The target is FMN reductase (NADH) RutF.

Target sequence: MNSKIMSVQSSHAVAQLAQSFQITADEKQIEMDQATFRQGMSNLGAAVNVITTHGEAGQAGFTASAVCSVTDSPPTLLVCLNRSASVFETFKTNKVLCVNTLAAHQTELSNIFGGKTPMSERFSRGTWSTLSTQAPVLEDALVSFDCEVVQSMSVGSHDVLICQVKAMKKNEGQNALMYFNRTYCEPQPMY

Starting binder: DPDFFDGFDDDLAFVLAIVNSFGDDTTEEEFEEMIEEVRERFKDNPEAVDFITNILEMKMEQQR

Structure prediction before any mutation:
Amino acid sequence: MNSKIMSVQSSHAVAQLAQSFQITADEKQIEMDQATFRQGMSNLGAAVNVITTHGEAGQAGFTASAVCSVTDSPPTLLVCLNRSASVFETFKTNKVLCVNTLAAHQTELSNIFGGKTPMSERFSRGTWSTLSTQAPVLEDALVSFDCEVVQSMSVGSHDVLICQVKAMKKNEGQNALMYFNRTYCEPQPMY
Amino acid sequence: DPDFFDGFDDDLAFVLAIVNSFGDDTTEEEFEEMIEEVRERFKDNPEAVDFITNILEMKMEQQR
């Protein structure tokens, strides 16, 4: 059994178990509130990215962890964009973006793009260039994926953006910045 | 205290979990189970079903 499949099956098994305790099902769902769910989700370690755009609607960027591969033919990833975020309309209008996966030392950039720093000041830190699109590329990121947005769909509070990778830049000798259990960390090889 | 790291609602979290669980050895049976779960969860939103199942189909096609 694939471990990724087992994780999905484990989540469904928990839901099925809650159904099998029908006398306590309502009590189980009450205990599984948003705060409890968010606490559980904080244990899914994720790379930290600064996602950037530039174009007709101007320049913007935000910190995100919800980036997934979709397919390698053609190279495609997805990005989740909160509809209530101040940058939402800029990204939706420009239809290009760069996923800048941060290196372990770049916590300051993560906080700048994920916090309250005014957009006009965010790009004053770091060194930025371009590859194939107008989207800002962080020169010393762990890896940058320069993309065109080819499709989107609203799911819950976010739009899921399907992004075709047009160019990529990788920097050797860097460790990843991760977010795990509500704190920044970096991976260590087990071997 | 930004929500960028853990501010996902239940529907988005489900989608991310199912897309991330897709592996190199996902069986045809497991794939069909995933499709049915998406159809049931989003049964009132056929556009979302089509979108999400298309992502899963693209991932399965890459395996084949």
């Amino acid at each position: 059994m694939n471990s990724k499949i087992m994780s999905v099956q484990s989540s469904h098994a928990v839901a099925q178990l809650a159904q099998s305790f029908q006398i306590t099902a309502d009590e189980k769902q009450i205990e599984m509130d948003q705060a409890t769910f968010r606490q559980g989700m904080s244990n899914l370690g994720a790379a930290v990215n600064v996602i950037t755009t530039h174009g007709e609607a101007g320049q913007a960027g935000f910190t995100a962890s919800a980036v997934c591969s979709v397919t390698d033919s053609p190279p495609t990833l997805l990005v989740c964009l909160n509809r209530s975020a101040s940058v939402f309309e800029t990204f939706k209008t420009n239809k290009v973006l760069c996923v800048n996966t941060l290196a372990a030392h770049q916590t300051e950039l993560s906080n700048i793009f994920g916090g309250k720093t005014p957009m006009s000041e965010r790009f004053s830190r770091g060194t930025w260039s371009t590859l194939s699109t107008q989207a800002p590329v962080l020169e010393d990121a762990l890896v940058s994926f320069d993309c065109e947005v080819v499709q989107s769909m609203s799911v819950g509070s976010h739009d899921v953006l399907i992004c075709q990778v047009k160019a990529m830049k990788k920097n050797e000798g860097q460790n990843a910045l991760m977010y795990f259990n509500r704190t920044y960390c970096e991976p260590q090889p087990m071997y | 205290d930004p929500d960028f790291f853990d501010g996902f609602d239940d529907d988005l979290a489900f989608v991310l979990a199912i897309v991330n669980s897709f592996g190199d050895d996902t069986t045809e049976e497991e794939f069909e189970e995933m499709i049915e779960e998406v159809r049931e969860r989003f049964k009132d939103n056929p556009e979302a079903v089509d979108f999400i199942t298309n992502i899963l189909e693209m991932k399965m096609e890459q395996q084949r």

All structures and binding changes here come from computation, not measurement.

## Step 1

The starting binder is our first reference, the best design so far. In its N-terminal loop, P2 grazes target G114, while E37 in helix 2 has no steady contact. Applied to the reference, P2->N/E37->Q is predicted to favor binding, and both mutations are kept.

The pose shifts. N2 packs against target T63 and G114 and forms a backbone hydrogen bond with G114, while Q37 only brushes the target. Replacing proline frees a backbone NH, which may help the loop settle, though neither mutation is tested alone.

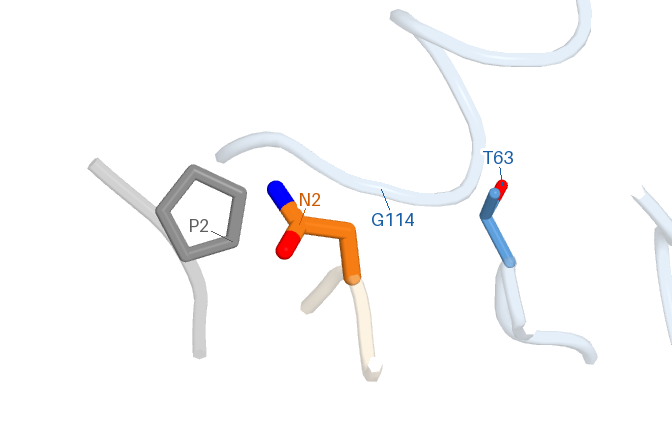
P2->N near target T63 and G114, with the old binder laid onto the new pose; old side chains are gray, new ones orange and target residues blue. Throughout, dashed lines are the polar contacts of just the one model drawn; the text goes by what most predictions agree on, which may be fewer bonds.

## Step 2

In helix 3, binder M58 rests on target V70 and Q62 hydrogen-bonds to the backbone of target D72; E33 in helix 2 makes no steady contact. The E33->D/M58->F/Q62->K change seems to hurt predicted binding badly.

No reliable pose emerges. A rigid ring may fit poorly beside V70, or lysine may be a poor substitute for the amide.

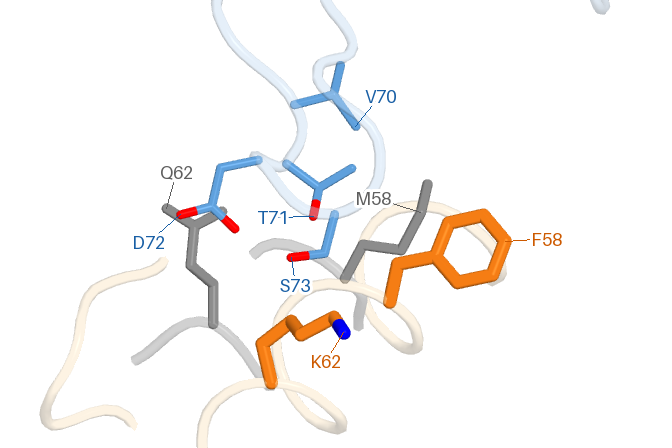
Q62->K and M58->F with target V70, T71, D72 and S73.

## Step 3

Binder D1 forms a salt bridge with target R122, and its loop neighbor F4 packs against target V48, T63, A64, S65 and Y179. V15 in helix 1 skims target V155. If D1->T/F4->L/V15->L is introduced, the computed verdict for binding is impairment.

L4 retains most of the ring's partners and L15 packs on V155, but neutral T1 loses the salt bridge and the backbone bonds to target G114 and G115. The loosened loop tip is a plausible cause.

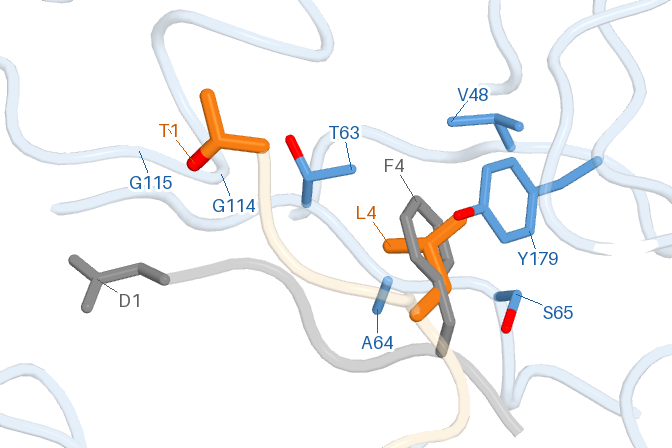
F4->L and D1->T with target V48, T63, G114, Y179 and nearby residues.

## Step 4

F4->D/Q37->Y/Q62->H replaces the binder's loop ring against target V48 and Y179, a lightly touching helix 2 residue, and the amide bonded to target D72. Predicted affinity stands far below that of the reference.

The variant has no dependable pose. Placing a carboxylate on a largely nonpolar patch is probably costly, although the other mutations may contribute.

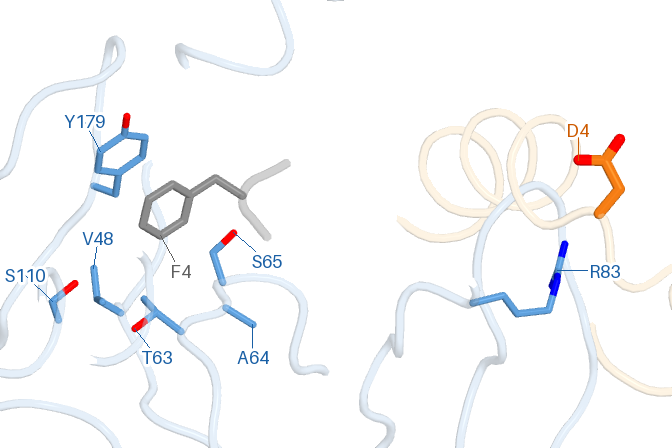
F4->D laid onto the earlier pose, near target V48, T63, S65 and Y179.

## Step 5

In the binder's loop, D3 hydrogen-bonds to target H158 and F5 lies against target M41, A46 and A66. E30 in helix 2 grazes target S11. Modelled binding strength for D3->N/F5->Y/E30->D seems lower than for the reference.

N3 keeps the H158 bond and Y5 also reaches target L44, so the contacts offer no clear explanation.

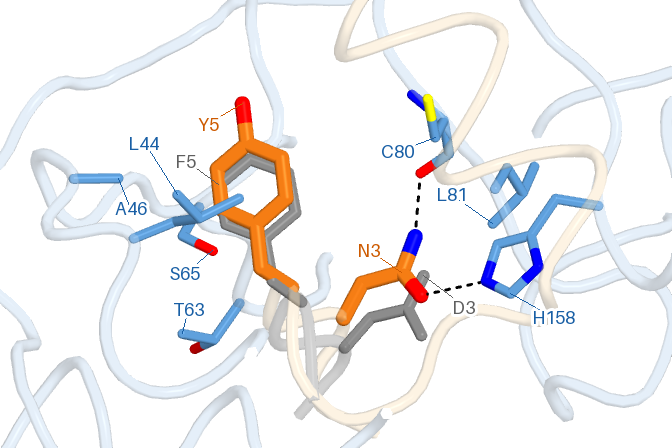
D3->N and F5->Y with target L44, A46, C80, H158 and nearby residues.

## Step 6

Binder loop residues N2 and D9 hydrogen-bond to target G114 and S157, respectively, and Q62 bonds to target D72. In the prediction, the N2->T/D9->Y/Q62->S variant greatly underperforms the reference.

Its placement is uncertain. Several polar anchors change together, and tyrosine seems ill-suited to replace a short carboxylate that engages both the backbone and side chain of S157.

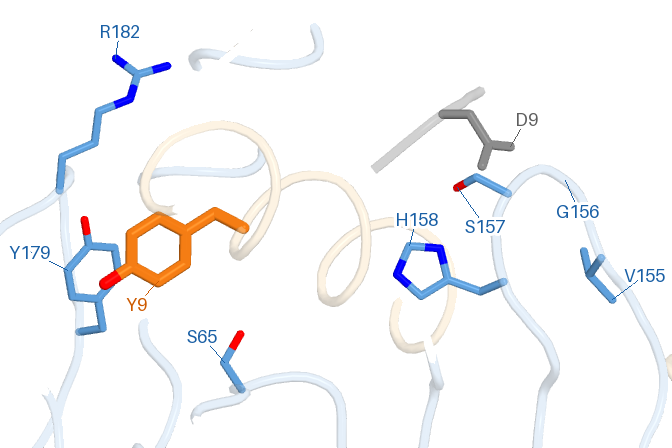
D9->Y laid onto the earlier pose, near target G156, S157 and H158.

## Step 7

In helix 1, binder D11 brushes target V155 and G156, and L12 packs on target V155 and H158; E33 has no steady partner. Applied to the reference, D11->T/L12->F/E33->Q is predicted to strongly disfavor binding.

No convincing complex forms in the model. Phenylalanine may be too bulky for the space leucine occupies.

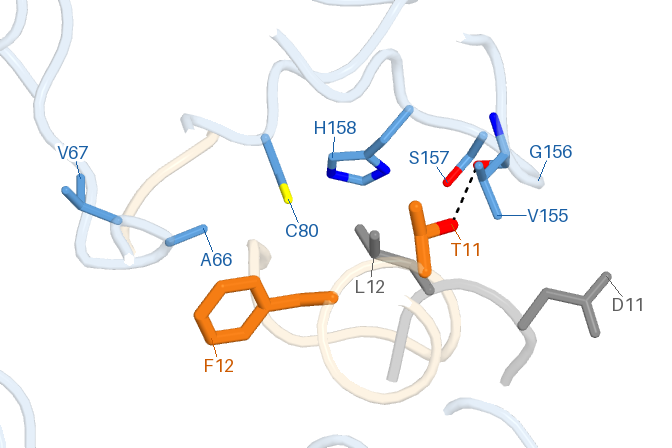
L12->F and D11->T with target C80, V155, H158 and nearby residues.

## Step 8

In helix 3, binder A48 just reaches target M153 and M58 packs on target V70; terminal R64 has no steady contact. The A48->V/M58->L/R64->Q change seems to help predicted binding, and this variant becomes the reference.

Binder V48 now packs on M153. L58 touches V70 only lightly, but binder K59 gains packing there, and Q64 stays free. Better nonpolar cover of M153 may account for the gain.

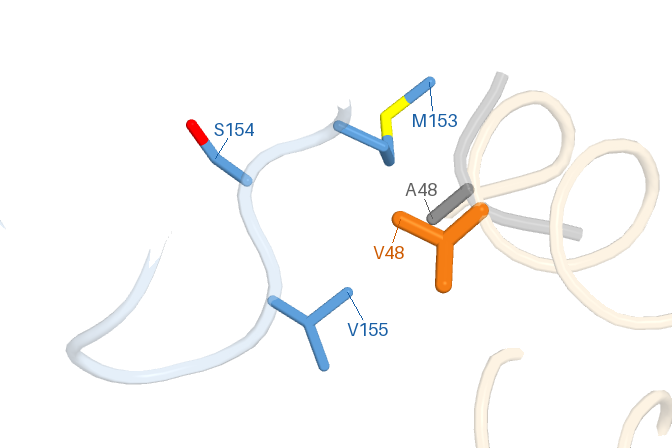
A48->V with target M153, S154 and V155.

## Step 9

Along helix 1, binder L12 contacts target C80 and H158, A13 meets target F37 and M41, and N20 skims target C68. If L12->I/A13->L/N20->R is introduced, the computed verdict is improvement, so all three mutations carry forward.

I12 adds target V155, L13 puts a larger side chain against F37 and M41, and R20 packs on C68 while hydrogen-bonding to the backbone of target G45. Fuller packing and arginine's long reach probably outweigh the backbone bonds that the loop loses with target S65.

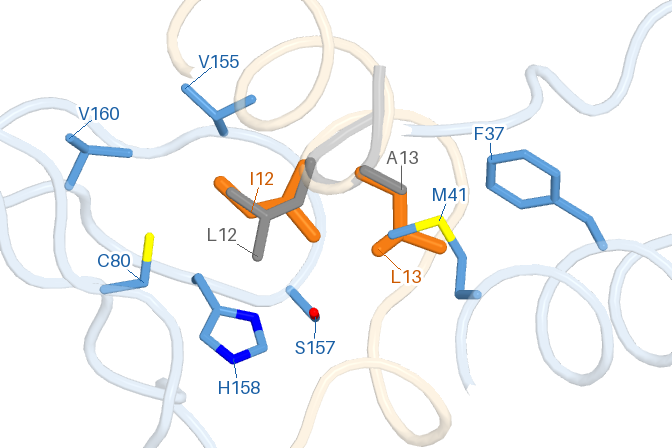
L12->I and A13->L with target F37, M41, C80, V155 and H158.

## Step 10

Binder F8, in the loop, packs on target A66, C80 and H158. In helix 3, E61 has no steady partner, while Q62 lies against target T71 and D72. Predicted affinity after F8->L/E61->K/Q62->S stands below that of the reference.

In the shifted pose, L8 keeps only H158, K61 remains free, and S62 bonds to T71 but loses D72. Shortened side chains at either site could be responsible.

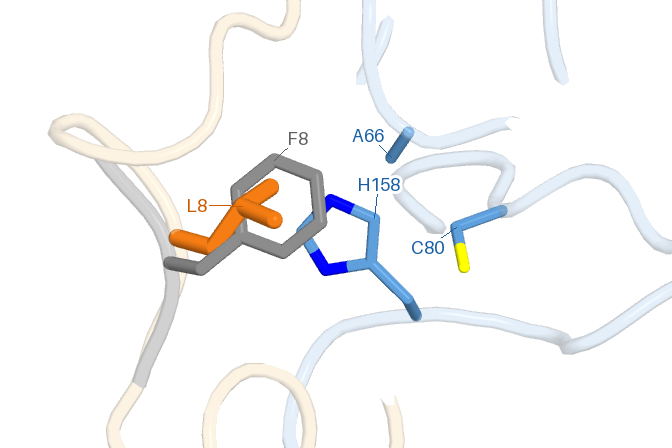
F8->L with target A66, C80 and H158.

## Step 11

In helix 3, binder K59 hydrogen-bonds to target S69 and Q62 to target D72; E40 in helix 2 makes no steady contact. Modelled binding strength for E40->I/K59->F/Q62->L seems far lower than for the reference.

No pose is well supported. Neither phenylalanine nor leucine can form those side-chain hydrogen bonds, which likely unmoors the end of the helix.

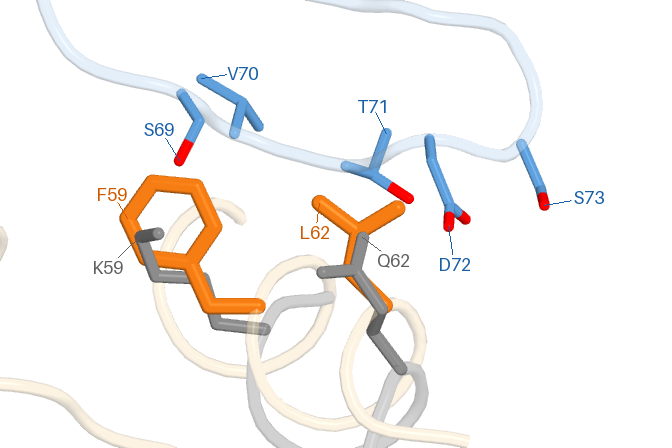
Q62->L and K59->F laid onto the earlier pose, near target S69, V70, T71 and D72.

## Step 12

Binder E47 in helix 3 rests on target M153, and nearby F51 spans target Q151, S152, M153, V160 and I162. The E47->L/F51->G variant is predicted to underperform the reference.

Both new residues merely graze M153. Glycine leaves the ring's patch uncovered and tends to destabilize helices, and new packing by neighboring residues apparently cannot compensate.

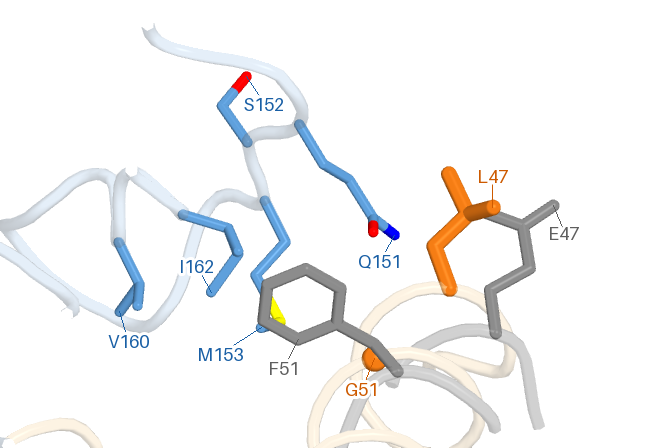
F51->G and E47->L with target Q151, S152, M153, V160 and I162.

## Step 13

In the binder's loop, F4 packs on target V48, T63 and Y179, and F8 on target A66, C80 and H158. Applied to the reference, F4->M/F8->L is predicted to be roughly binding-neutral, and it is not kept.

The pose shifts, with M4 keeping the old partners and adding target Y184, while L8 loses C80. These effects may cancel, or both sites may simply tolerate other sizable hydrophobic residues.

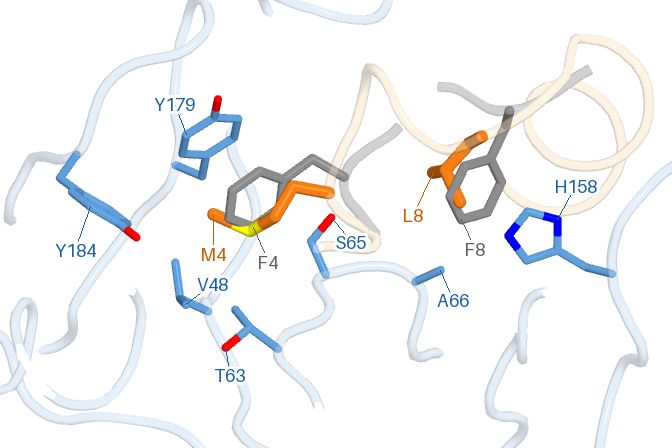
F4->M and F8->L with target V48, A66, H158, Y179 and Y184.

## Step 14

Binder F14 in helix 1 and E40 in helix 2 lack steady target contacts, while L58 brushes target V70 and T71. The F14->I/E40->S/L58->Y change seems to hurt predicted binding severely.

The model finds no reliable pose. As in step 2, an aromatic at position 58 may crowd the target, though the other mutations could disturb the binder's fold.

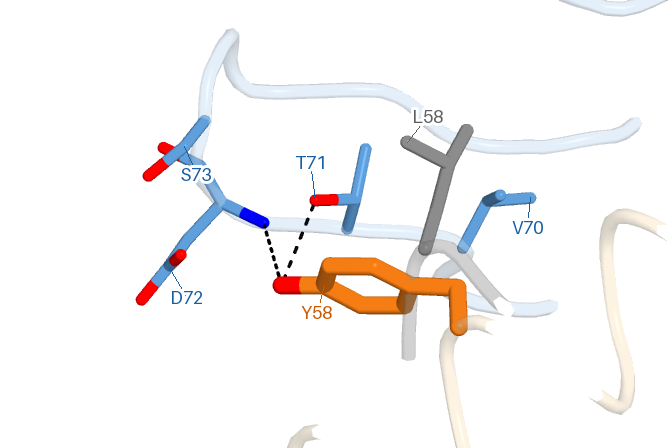
L58->Y with target V70, T71, D72 and S73.

## Step 15

Binder V48 and F51 both pack on target M153, with F51 extending to target V160 and I162. If V48->F/F51->W is introduced, the computed verdict is major impairment.

F48 adds target V155 and W51 hydrogen-bonds to target Q151, yet binder F5 loses packing and R20 loses its bond to target G45. The larger rings may pry other parts of the interface loose.

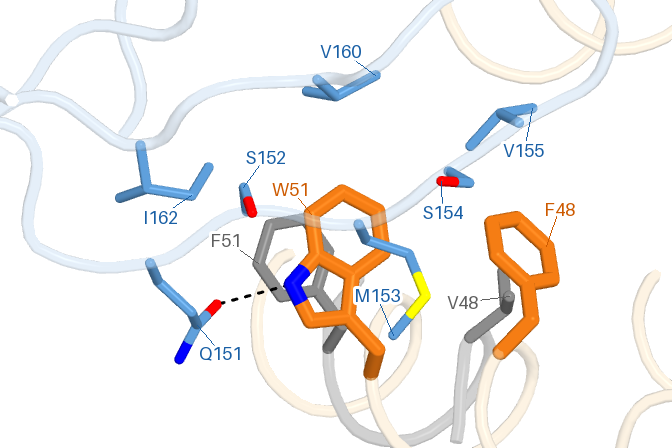
F51->W and V48->F with target Q151, M153, V155, V160 and I162.

## Step 16

Binder D9 hydrogen-bonds to target S157 and R20 to target G45; R41 in helix 2 has no steady contact. Predicted affinity after D9->N/R20->L/R41->F stands far below that of the reference.

No trustworthy pose remains. Asparagine is a weaker hydrogen-bond acceptor than aspartate, and leucine cannot donate a side-chain bond, so both anchors may suffer.

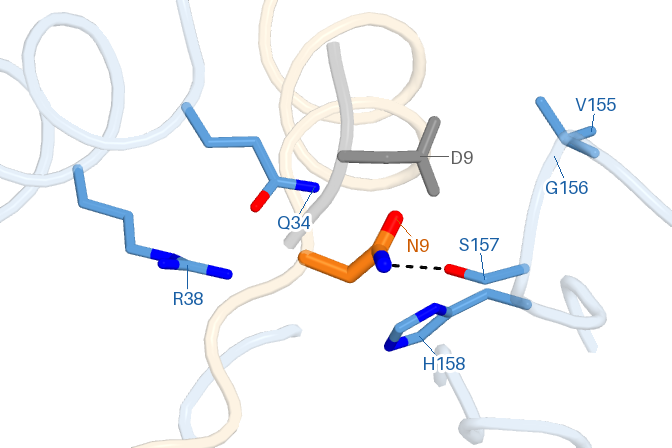
D9->N with target R38, G156, S157, H158 and nearby residues.

## Step 17

In helix 1, binder L13 packs on target F37 and M41, and L16 on target A66 and C80; E36 in helix 2 has no steady partner. Modelled binding strength for L13->V/L16->V/E36->K seems lower than for the reference.

The pose shifts, and V13 keeps its partners, but V16 makes only glancing contact and K36 stays free. Valine's shorter reach and weaker helix preference are likely reasons.

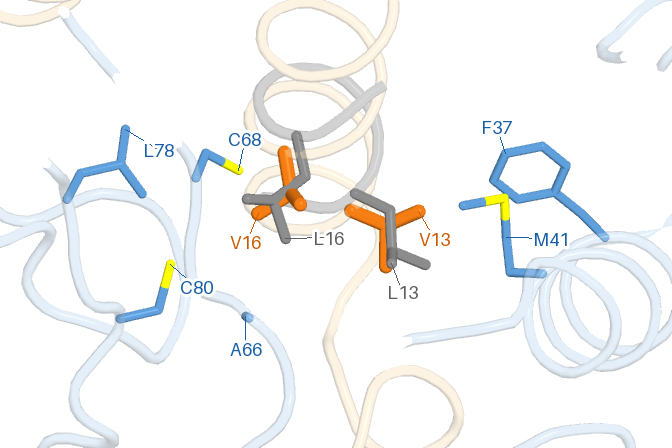
L16->V and L13->V with target F37, M41, A66, C68, L78 and C80.

## What the target wants

The best design is the step 9 variant, combining P2->N/L12->I/A13->L/N20->R/E37->Q/A48->V/M58->L/R64->Q. It has a confidently modelled interface and is predicted to bind far better than the start.

Final binder: DNDFFDGFDDDILFVLAIVRSFGDDTTEEEFEEMIEQVRERFKDNPEVVDFITNILELKMEQQQ

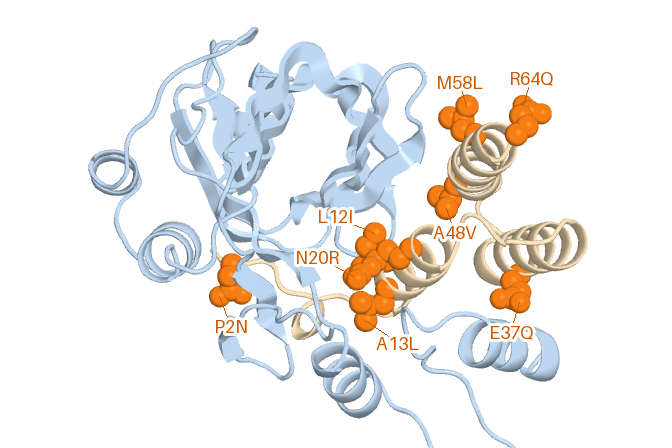
The final complex, with the target pale blue, the binder pale orange and side chains that differ from the start as orange spheres.

Because mutations come in groups, each position's role is an inference. In the binder's loop, the predictions favor short polar residues: D1 by target R122, N2 by G114, D3 by H158 and D9 by S157. Positions 4, 5 and 8 suit large hydrophobic side chains.

In helix 1, they favor aliphatic I12, L13 and L16 against target F37, M41, A66 and C80, with binder R20 reaching target G45. In helix 3, they favor valine at 48 and phenylalanine at 51 over target M153, followed by K59 and Q62 to hydrogen-bond with target S69 and D72.

The predictions argue against a negative charge at binder position 4, aromatics at 12 or 58, enlarging 48 and 51 together, shrinking 16 or 51, and trading polar anchors for hydrophobic residues.